# Minibinder mutations against a bacterial acetyltransferase

The target was a bacterial acetyltransferase.

Target sequence: MNEIKKDKDKFYIGENSANPIAEITFISTDDNKLIVNHTYVSDSLRGQGIAMKLVEKVIEYARAENKKIVPACSYVDKVMTNKDEYKDILE

Starting binder: GDDFDDIDDDDADDDAGADFSAEFIAAALENGDLSGIKNPRKRRIIERLLRHKDIILKVLKKS

Folding the sequences together gives this model.
């Protein structure tokens, strides 16, 4: 039941996108950037690597769509910036 | 990576009084003033957003 689902501007876990127990949200720009501005994981899901799995979904999506990621929340900034493996998809 | 799974999920909540709502971002970009932002990571994030100011504001305001 911890299936990661996609809505227009997020990946999330939960019954519906309005009431997630975990989510990563982004804003799509006209110049093919994803501004990743919010990462949330409920206390009940902590310790299972859920936040990183959500980031991996955004990375997979960005690569498939030929988009770049702009880290705009603390978690994504921490895990993606200054890493050679993400240099090709970071703005 | 499973190594990232255990590194620390506390940052994933970003809830220690931090506020990176679209409203906060728009206000920070319009003012260009970082003096009220003490957290080095938050300052770095806003500085990064300032480099893309026009495009971000266009989306947040819906032209």
């Amino acid at each position: 039941m911890n299936e990661i689902k996609k809505d227009k501007d997020k990946f999330y876990i939960g019954e519906n996108s309005a009431n997630p127990i975990a989510e990563i949200t982004f804003i799509s720009t006209d110049d093919n950037k994803l501004i990743v501005n919010h990462t949330y994981v409920s206390d009940s899901l902590r310790g299972q690597g859920i936040a990183m799995k959500l980031v991996e979904k955004v990375i997979e999506y960005a690569r498939a769509e030929n988009k770049k990621i702009v880290p705009a929340c603390s978690y994504v900034d921490k895990v993606m910036t200054n890493k050679d493996e993400y240099k090709d998809i970071l703005e | 990576g499973d190594d990232f799974d255990d590194i620390d999920d506390d940052d994933a909540d970003d809830d220690a009084g931090a506020d990176f709502s679209a409203e906060f971002i728009a206000a920070a970009l319009e003012n260009g003033d970082l003096s009220g932002i003490k957290n080095p990571r938050k300052r770095r994030i806003i500085e990064r957003l300032l480099r893309h100011k026009d495009i971000i504001l266009k989306v947040l305001k819906k032209s």

Every structure and binding outcome described here was computed, and none was measured.

## Gly17→Tyr and Asp19→Ser

Neither of these binder loop residues had a stable contact with the target. Together, the mutations were predicted to boost binding, and the variant became the reference.

The pose shifted. Ser19 lay against target His38 and hydrogen-bonded to it and to the Thr39 backbone, while Tyr17 grazed target Tyr75. Binder Ala18 also gained a backbone hydrogen bond with target Ser74. Anchoring the loop probably helped, with a small, neutral hydroxyl well suited to this polar site.

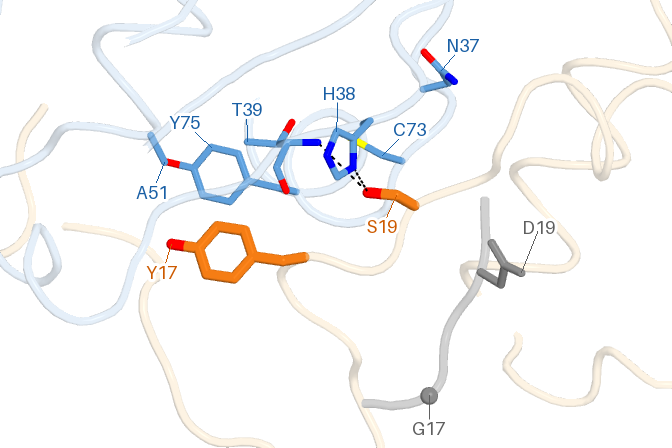
Gly17→Tyr and Asp19→Ser near target His38, Thr39 and Tyr75, with old side chains gray (overlaid on the new pose), new ones orange and target residues blue. Dashes in these pictures mark polar contacts in a single prediction; the text follows the consensus of the predictions, so the two can differ.

## Asp3→Tyr

Binder Asp3 rested against target Gly47. With tyrosine there, predicted binding was essentially unchanged, so the reference stood. Tyr3 found no lasting partner, suggesting that the original contact contributed little.

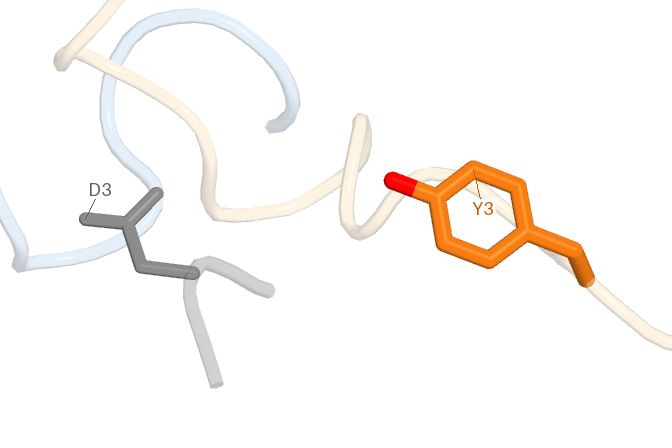
Asp3→Tyr, with the old binder overlaid on the new pose and no target residue close enough to draw.

## Ala16→Gly, Tyr17→Ala and Ala26→Arg

Binder Ala16 brushed target Ser74 and Tyr75, Tyr17 brushed Tyr75, and Ala26 in the first helix had no partner. The variant roughly tied in silico and was not kept.

None of the new residues engaged the target. Binder Ala18 lost its bond to target Ser74, while the backbone of binder Ile7 gained one to target Arg46, perhaps compensating. The tyrosine was apparently dispensable in this arrangement.

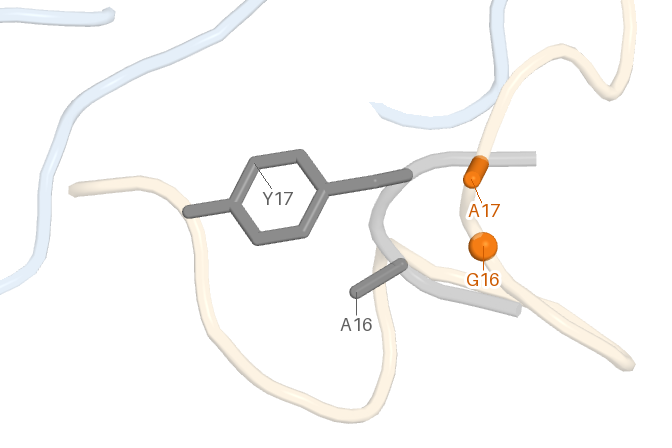
Ala16→Gly and Tyr17→Ala, with the old binder overlaid and no target residue within drawing range.

## Ala18→Gly

Binder Ala18 shared a backbone hydrogen bond with target Ser74. Removing its methyl group was computed to be favorable, giving a new reference.

Gly18 kept the bond, and neighboring Tyr17 now settled against target Tyr40 and Val41 and made its own backbone bond with Ser74. Binder Phe20 left target Ala72. Glycine's small size and conformational freedom likely let the loop seat its tyrosine more closely.

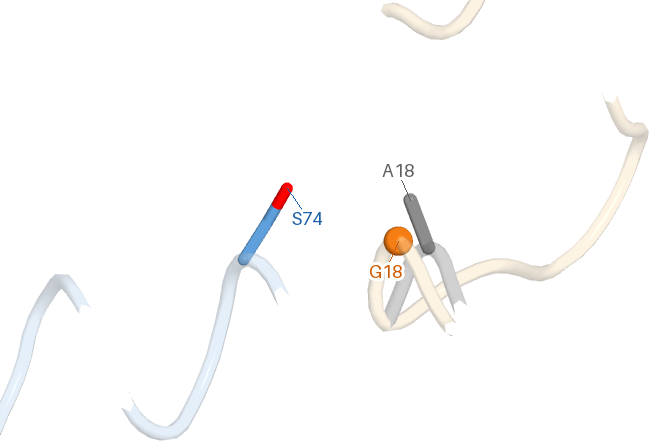
Ala18→Gly beside target Ser74.

## Leu49→Ile and Ile55→Val

In the binder's second helix, Leu49 contacted target Ala72 and Ile55 contacted target Asp31. This pair underperformed in silico and was dropped.

Ile49 still met Ala72, and Val55 reached target Thr29 as well as Asp31, although binder Val59 lost Thr29. With small gains elsewhere too, the contacts offered no clear explanation.

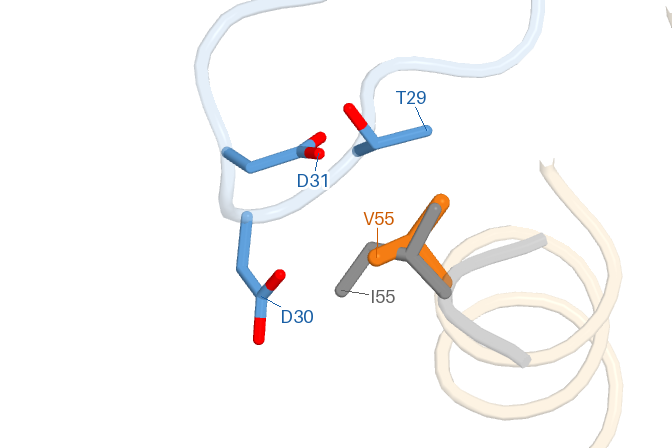
Ile55→Val near target Thr29, Asp30 and Asp31.

## Asp3→Ile

Binder Asp3 now only skimmed target Tyr75. Isoleucine made no appreciable difference to predicted binding and was not adopted. Like tyrosine before it, it failed to engage the target.

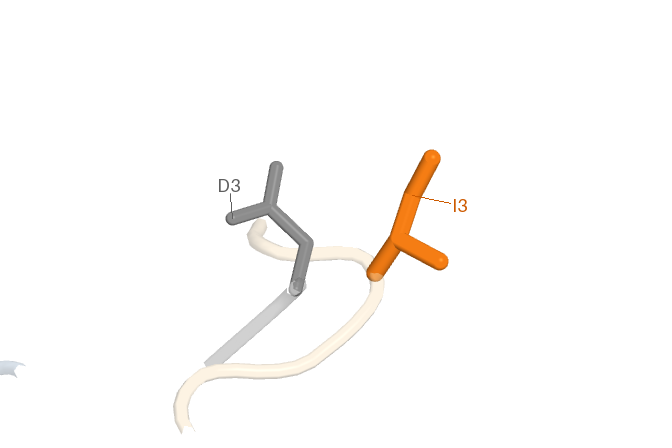
Asp3→Ile, with the old binder overlaid and no target residue near enough to show.

## Lys42→His, Arg48→Lys and Val59→Phe

Binder Lys42 grazed target Ser74, and Val59 met target Thr29. Arg48 lay across target Val70 and Pro71, hydrogen-bonded to the Pro71 backbone and formed a salt bridge with Asp77. The variant came out far behind in the prediction and was discarded.

His42 and Lys48 preserved their predecessors' contacts, while Phe59 moved to target Ile27. The pose shifted, and binder Tyr17 lost target Thr39, Tyr40 and Val41. That loss at the loop may have been the cost, though no single mutation could be blamed.

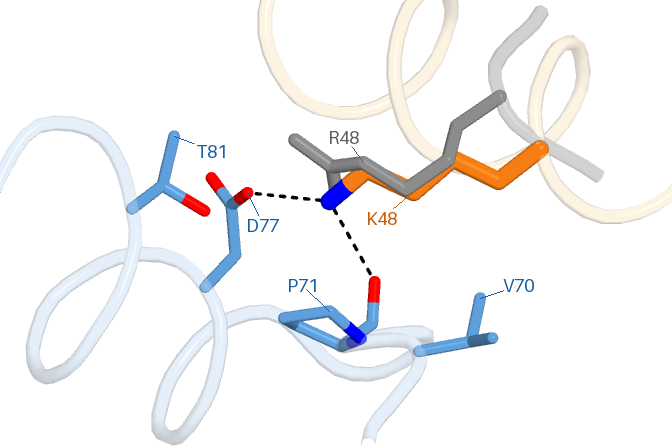
Arg48→Lys among target Val70, Pro71, Asp77 and Thr81.

## Asp14→Glu, Lys42→Arg and Lys62→Arg

Of these binder residues, only Lys42 touched the target, lightly, at Ser74. Predicted binding was improved, and all three mutations entered the reference.

Glu14 remained free and Arg42 still grazed Ser74, but Arg62 formed a salt bridge with target Asp30. Arginine's long reach and broad charged group suit an exposed carboxylate, making this a plausible source of the gain, although it was not tested alone.

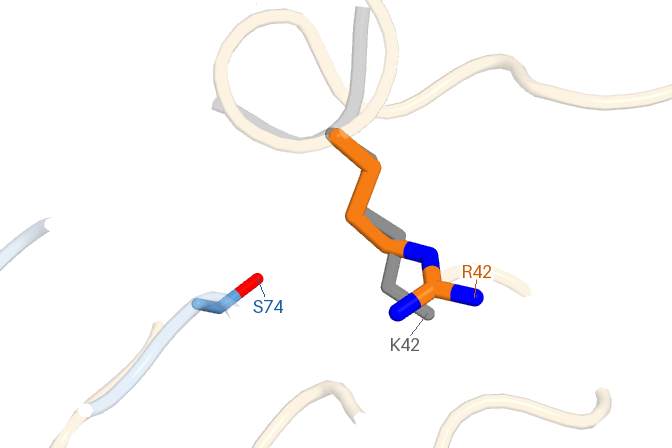
Lys42→Arg beside target Ser74.

## Tyr17→Leu, Ile46→Ala and His52→Asn

Binder Tyr17 nestled among target Thr39, Tyr40, Val41 and Tyr75, with backbone bonds to Ser74 and Tyr75. Ile46 had no target partner, and His52 leaned on target Lys33 and Glu91. The combination was predicted to diminish binding sharply and was set aside.

In a shifted pose, Asn52 hydrogen-bonded to Lys33 and met target Ile35, while Leu17 contacted only target Asn37. Binder Gly18 lost target Ser74, and Ser19 lost target His38. The loop had probably come to depend on the broad aromatic ring.

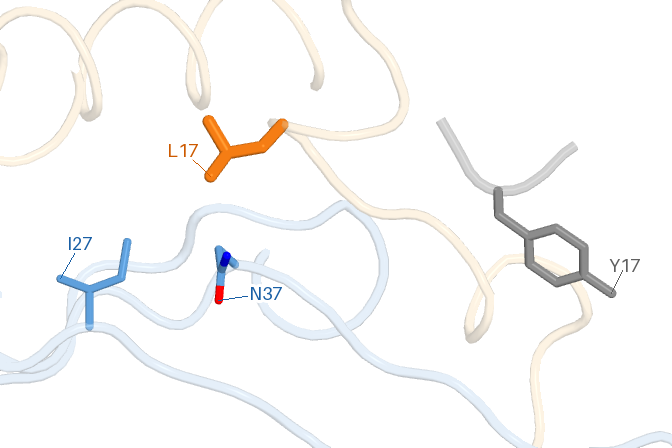
Tyr17→Leu near target Ile27 and Asn37, with the old binder overlaid on the new pose.

## Asp6→Glu and Tyr17→Val

Binder Asp6 formed a salt bridge with target Lys78, and Tyr17 occupied its site by target Tyr40 and Tyr75. Predicted binding was reduced, leaving the reference in place.

The pose moved, neither new residue held a contact, and binder Val59 lost target Ile27. Valine was probably too small to replace the ring, though the lost salt bridge may also have mattered.

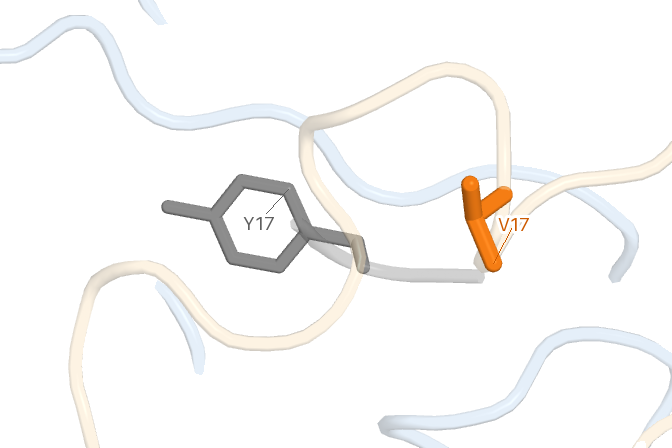
Tyr17→Val, with the old binder overlaid and no target residue close enough to draw.

## Gly18→Arg, Arg48→Gln and Lys58→Arg

Binder Gly18 bonded to the target Ser74 backbone, Arg48 engaged target Val70, Pro71 and Asp77, and Lys58 paired with target Asp30. These mutations were computed to be strongly unfavorable and were rejected.

The binder could not be placed reliably, so its new contacts were unknown. Crowding at position 18 and loss of the charge facing Asp77 were both plausible causes.

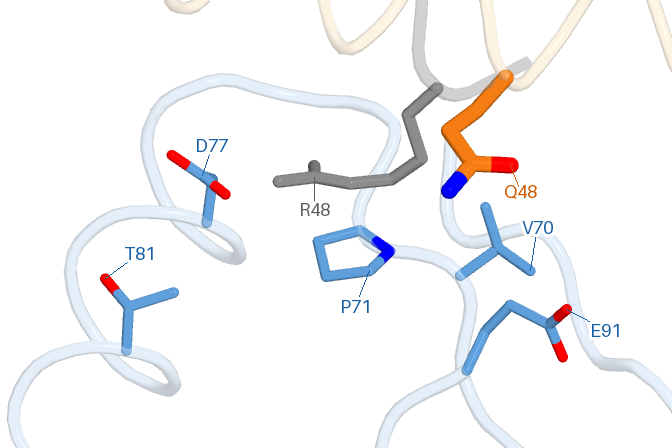
Arg48→Gln with target Val70, Pro71, Asp77, Thr81 and Glu91.

## Asp6→Glu, Phe20→Leu and Ile45→Ala

Binder Asp6 paired with target Lys78, the Phe20 backbone hydrogen-bonded to target Asn37, and Ile45 covered target Ala72, Cys73 and Asp77. The variant fell far behind in silico and was not retained.

Again, no trustworthy pose emerged. Alanine would leave much of the Ala72–Cys73 surface uncovered, but its effect could not be separated from the others.

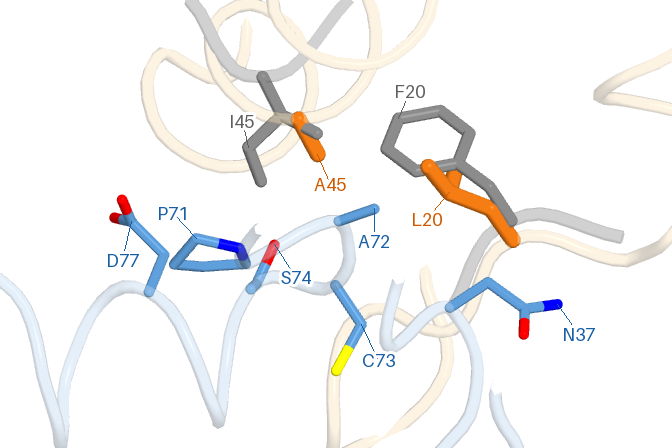
Phe20→Leu and Ile45→Ala near target Asn37, Ala72, Cys73 and Asp77.

## Gly18→Leu and Lys58→Arg

Binder Gly18 made its backbone bond with target Ser74, and Lys58 its salt bridge with target Asp30. Predicted binding dropped steeply, and the reference stayed.

Both interactions survived, and Leu18 added side-chain contact with Ser74. However, the pose shifted, and binder Tyr17 lost target Thr39 and its backbone bonds to Ser74 and Tyr75. Together with the alanine and arginine results, this suggested that a side chain at position 18 hindered the seating of the tyrosine.

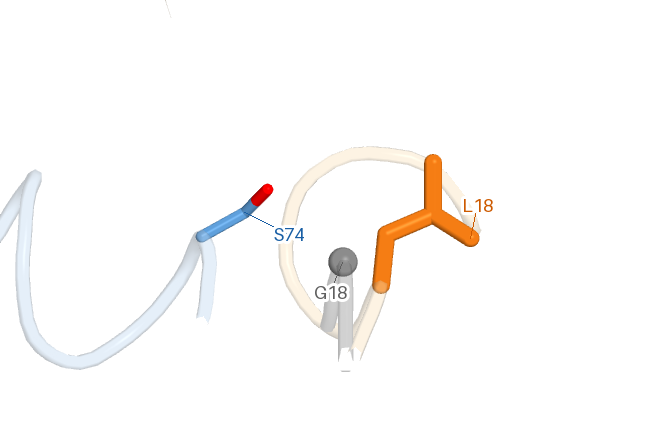
Gly18→Leu beside target Ser74.

## Asp3→Glu, Phe4→Gln and Ser19→Val

In this reference, binder Asp3 lay against target Gly49 and Ala51 and hydrogen-bonded to the Ile50 and Ala51 backbone. Phe4 met target Arg46, and Ser19 bonded to target His38 and Thr39. The variant underperformed badly in silico and was abandoned.

The binder adopted a different pose, with none of the new residues engaged. Valine lacks serine's hydrogen-bonding hydroxyl, and since position 3 had tolerated earlier changes, Ser19 was the likelier loss, though Phe4 could also have contributed.

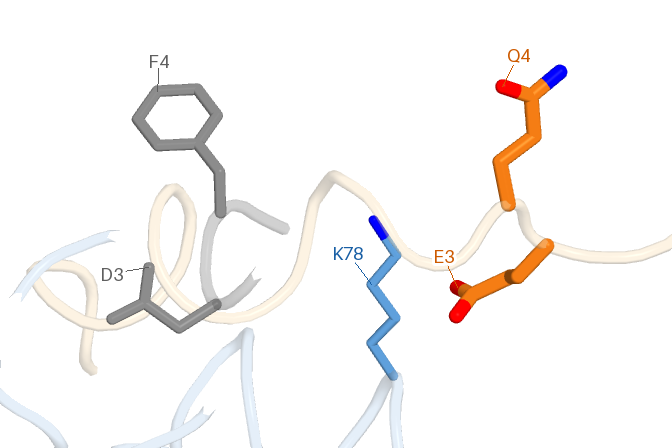
Asp3→Glu and Phe4→Gln near target Lys78, with the old binder overlaid on the new pose.

## Asp3→Ser, Phe20→Tyr and Arg41→Thr

Binder Asp3 contacted target Gly49 through Ala51, and Phe20 bonded to target Asn37. Arg41 stretched over target Ser74, Asp77 and Lys78, forming a salt bridge with Asp77. The set was predicted to diminish binding greatly and was not carried forward.

The pose shifted and Ser3 disengaged. Tyr20 kept the Asn37 bonds and added target Ala72 and Cys73, but Thr41 retained only Ser74. A short, neutral side chain could not pair with Asp77, which probably contributed to the loss.

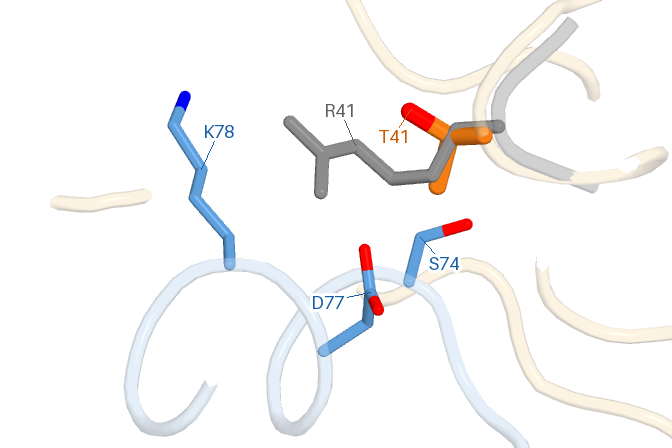
Arg41→Thr facing target Ser74, Asp77 and Lys78.

## Tyr17→Ile, Arg44→Leu and Leu49→Phe

Binder Tyr17 sat between target Thr39–Val41 and Tyr75, Arg44 skimmed target Asp77, and Leu49 met target Ala72. Predicted binding was severely reduced, so the reference was kept.

The modelled placement was too uncertain to interpret. The result fitted the earlier losses with aliphatic residues at position 17, although phenylalanine might also have crowded Ala72.

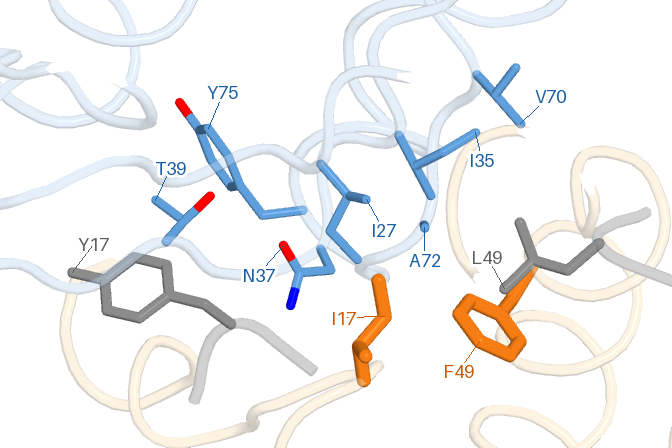
Tyr17→Ile and Leu49→Phe, with the variant laid onto the earlier pose near target Thr39, Val70, Ala72 and Tyr75.

## Asp8→Glu

Binder Asp8 was a loop residue without a persistent target partner. Lengthening it was computed to be neutral, and the mutation was not kept. Glu8 carried the same charge and was equally unengaged.

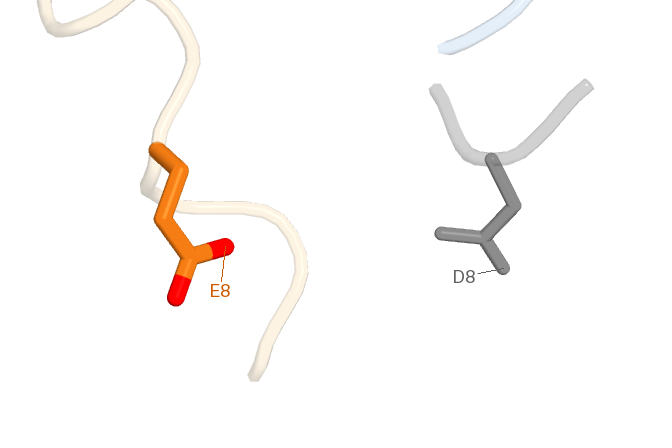
Asp8→Glu, with the old binder overlaid and no target residue within drawing range.

## Ala22→Pro, Ile55→Pro and Ser63→Gln

Binder Ala22, in the first helix, brushed target Ile27 and Asn37. Ile55 contacted target Asp31, and the terminal Ser63 was free. This variant came out ahead in the prediction and became the reference.

Pro22 grazed Asn37, Gln63 stayed free, and Pro55 touched both target Thr29 and Asp31. Valine had made those same contacts in a variant that fell behind, so they did not explain the gain. Proline restricts the backbone and may have subtly reshaped the helices.

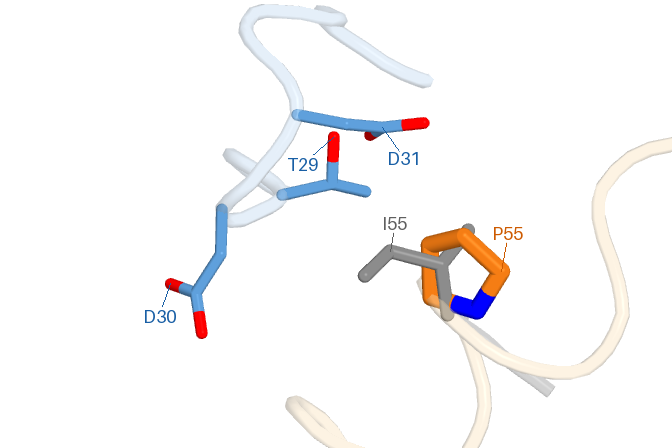
Ile55→Pro near target Thr29, Asp30 and Asp31.

## Ala27→Arg, Ala28→Ile and Glu47→Arg

None of these helical binder residues had a stable target contact. Predicted binding held level, and the reference remained. The new side chains stayed out of the interface, and a regained contact between binder Phe20 and target Ala72 brought no evident benefit.

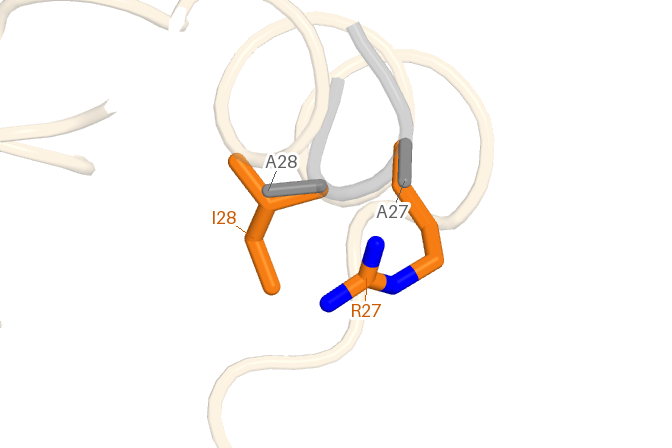
Ala27→Arg and Ala28→Ile, with no target residue near enough to show.

## The final design and what the target favors

The best design carried Asp14→Glu, Gly17→Tyr, Ala18→Gly, Asp19→Ser, Ala22→Pro, Lys42→Arg, Ile55→Pro, Lys62→Arg and Ser63→Gln. It far outperformed the starting binder in silico, with a confidently modelled interface.

Final binder: GDDFDDIDDDDADEDAYGSFSPEFIAAALENGDLSGIKNPRRRRIIERLLRHKDPILKVLKRQ

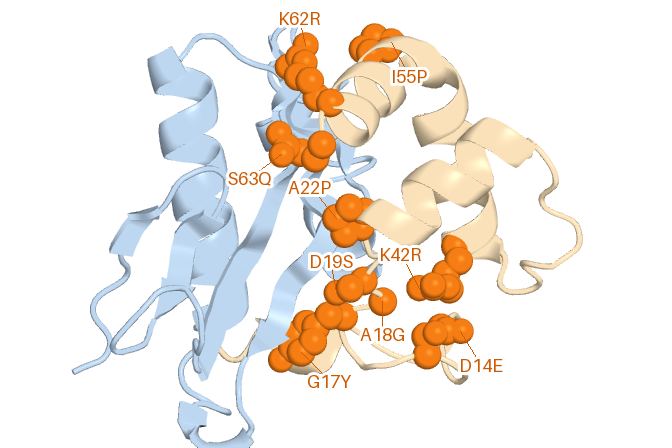
The final complex, with the target pale blue, the binder pale orange and side chains that differ from the start as orange spheres.

The predictions favored a binder loop fitted between the target's Asn37–Val41 strand and Ser74–Tyr75. It did best with tyrosine at 17 to cover that surface, glycine at 18 to let it settle, and serine at 19 to hydrogen-bond with target His38 and Thr39. The Phe20 backbone added bonds to target Asn37.

Along the binder's second helix, the models favored positive charges opposite target carboxylates: Arg41 and Arg48 at Asp77, and Lys58 and Arg62 at Asp30. Aliphatic Ile45 and Leu49 covered target Ala72, while Ile56, Val59 and Leu60 met the target's Ile35, Thr29 and Ile27. Support for these helix positions came from contacts and combined mutations, so their individual weights remained uncertain.

The predictions argued against bulk at binder position 18, aliphatic replacements for a seated Tyr17 or for Ser19, and removing the charges at 41 and 48. Even mutations that kept their own contacts could accompany a large predicted loss when the loop slipped out of place.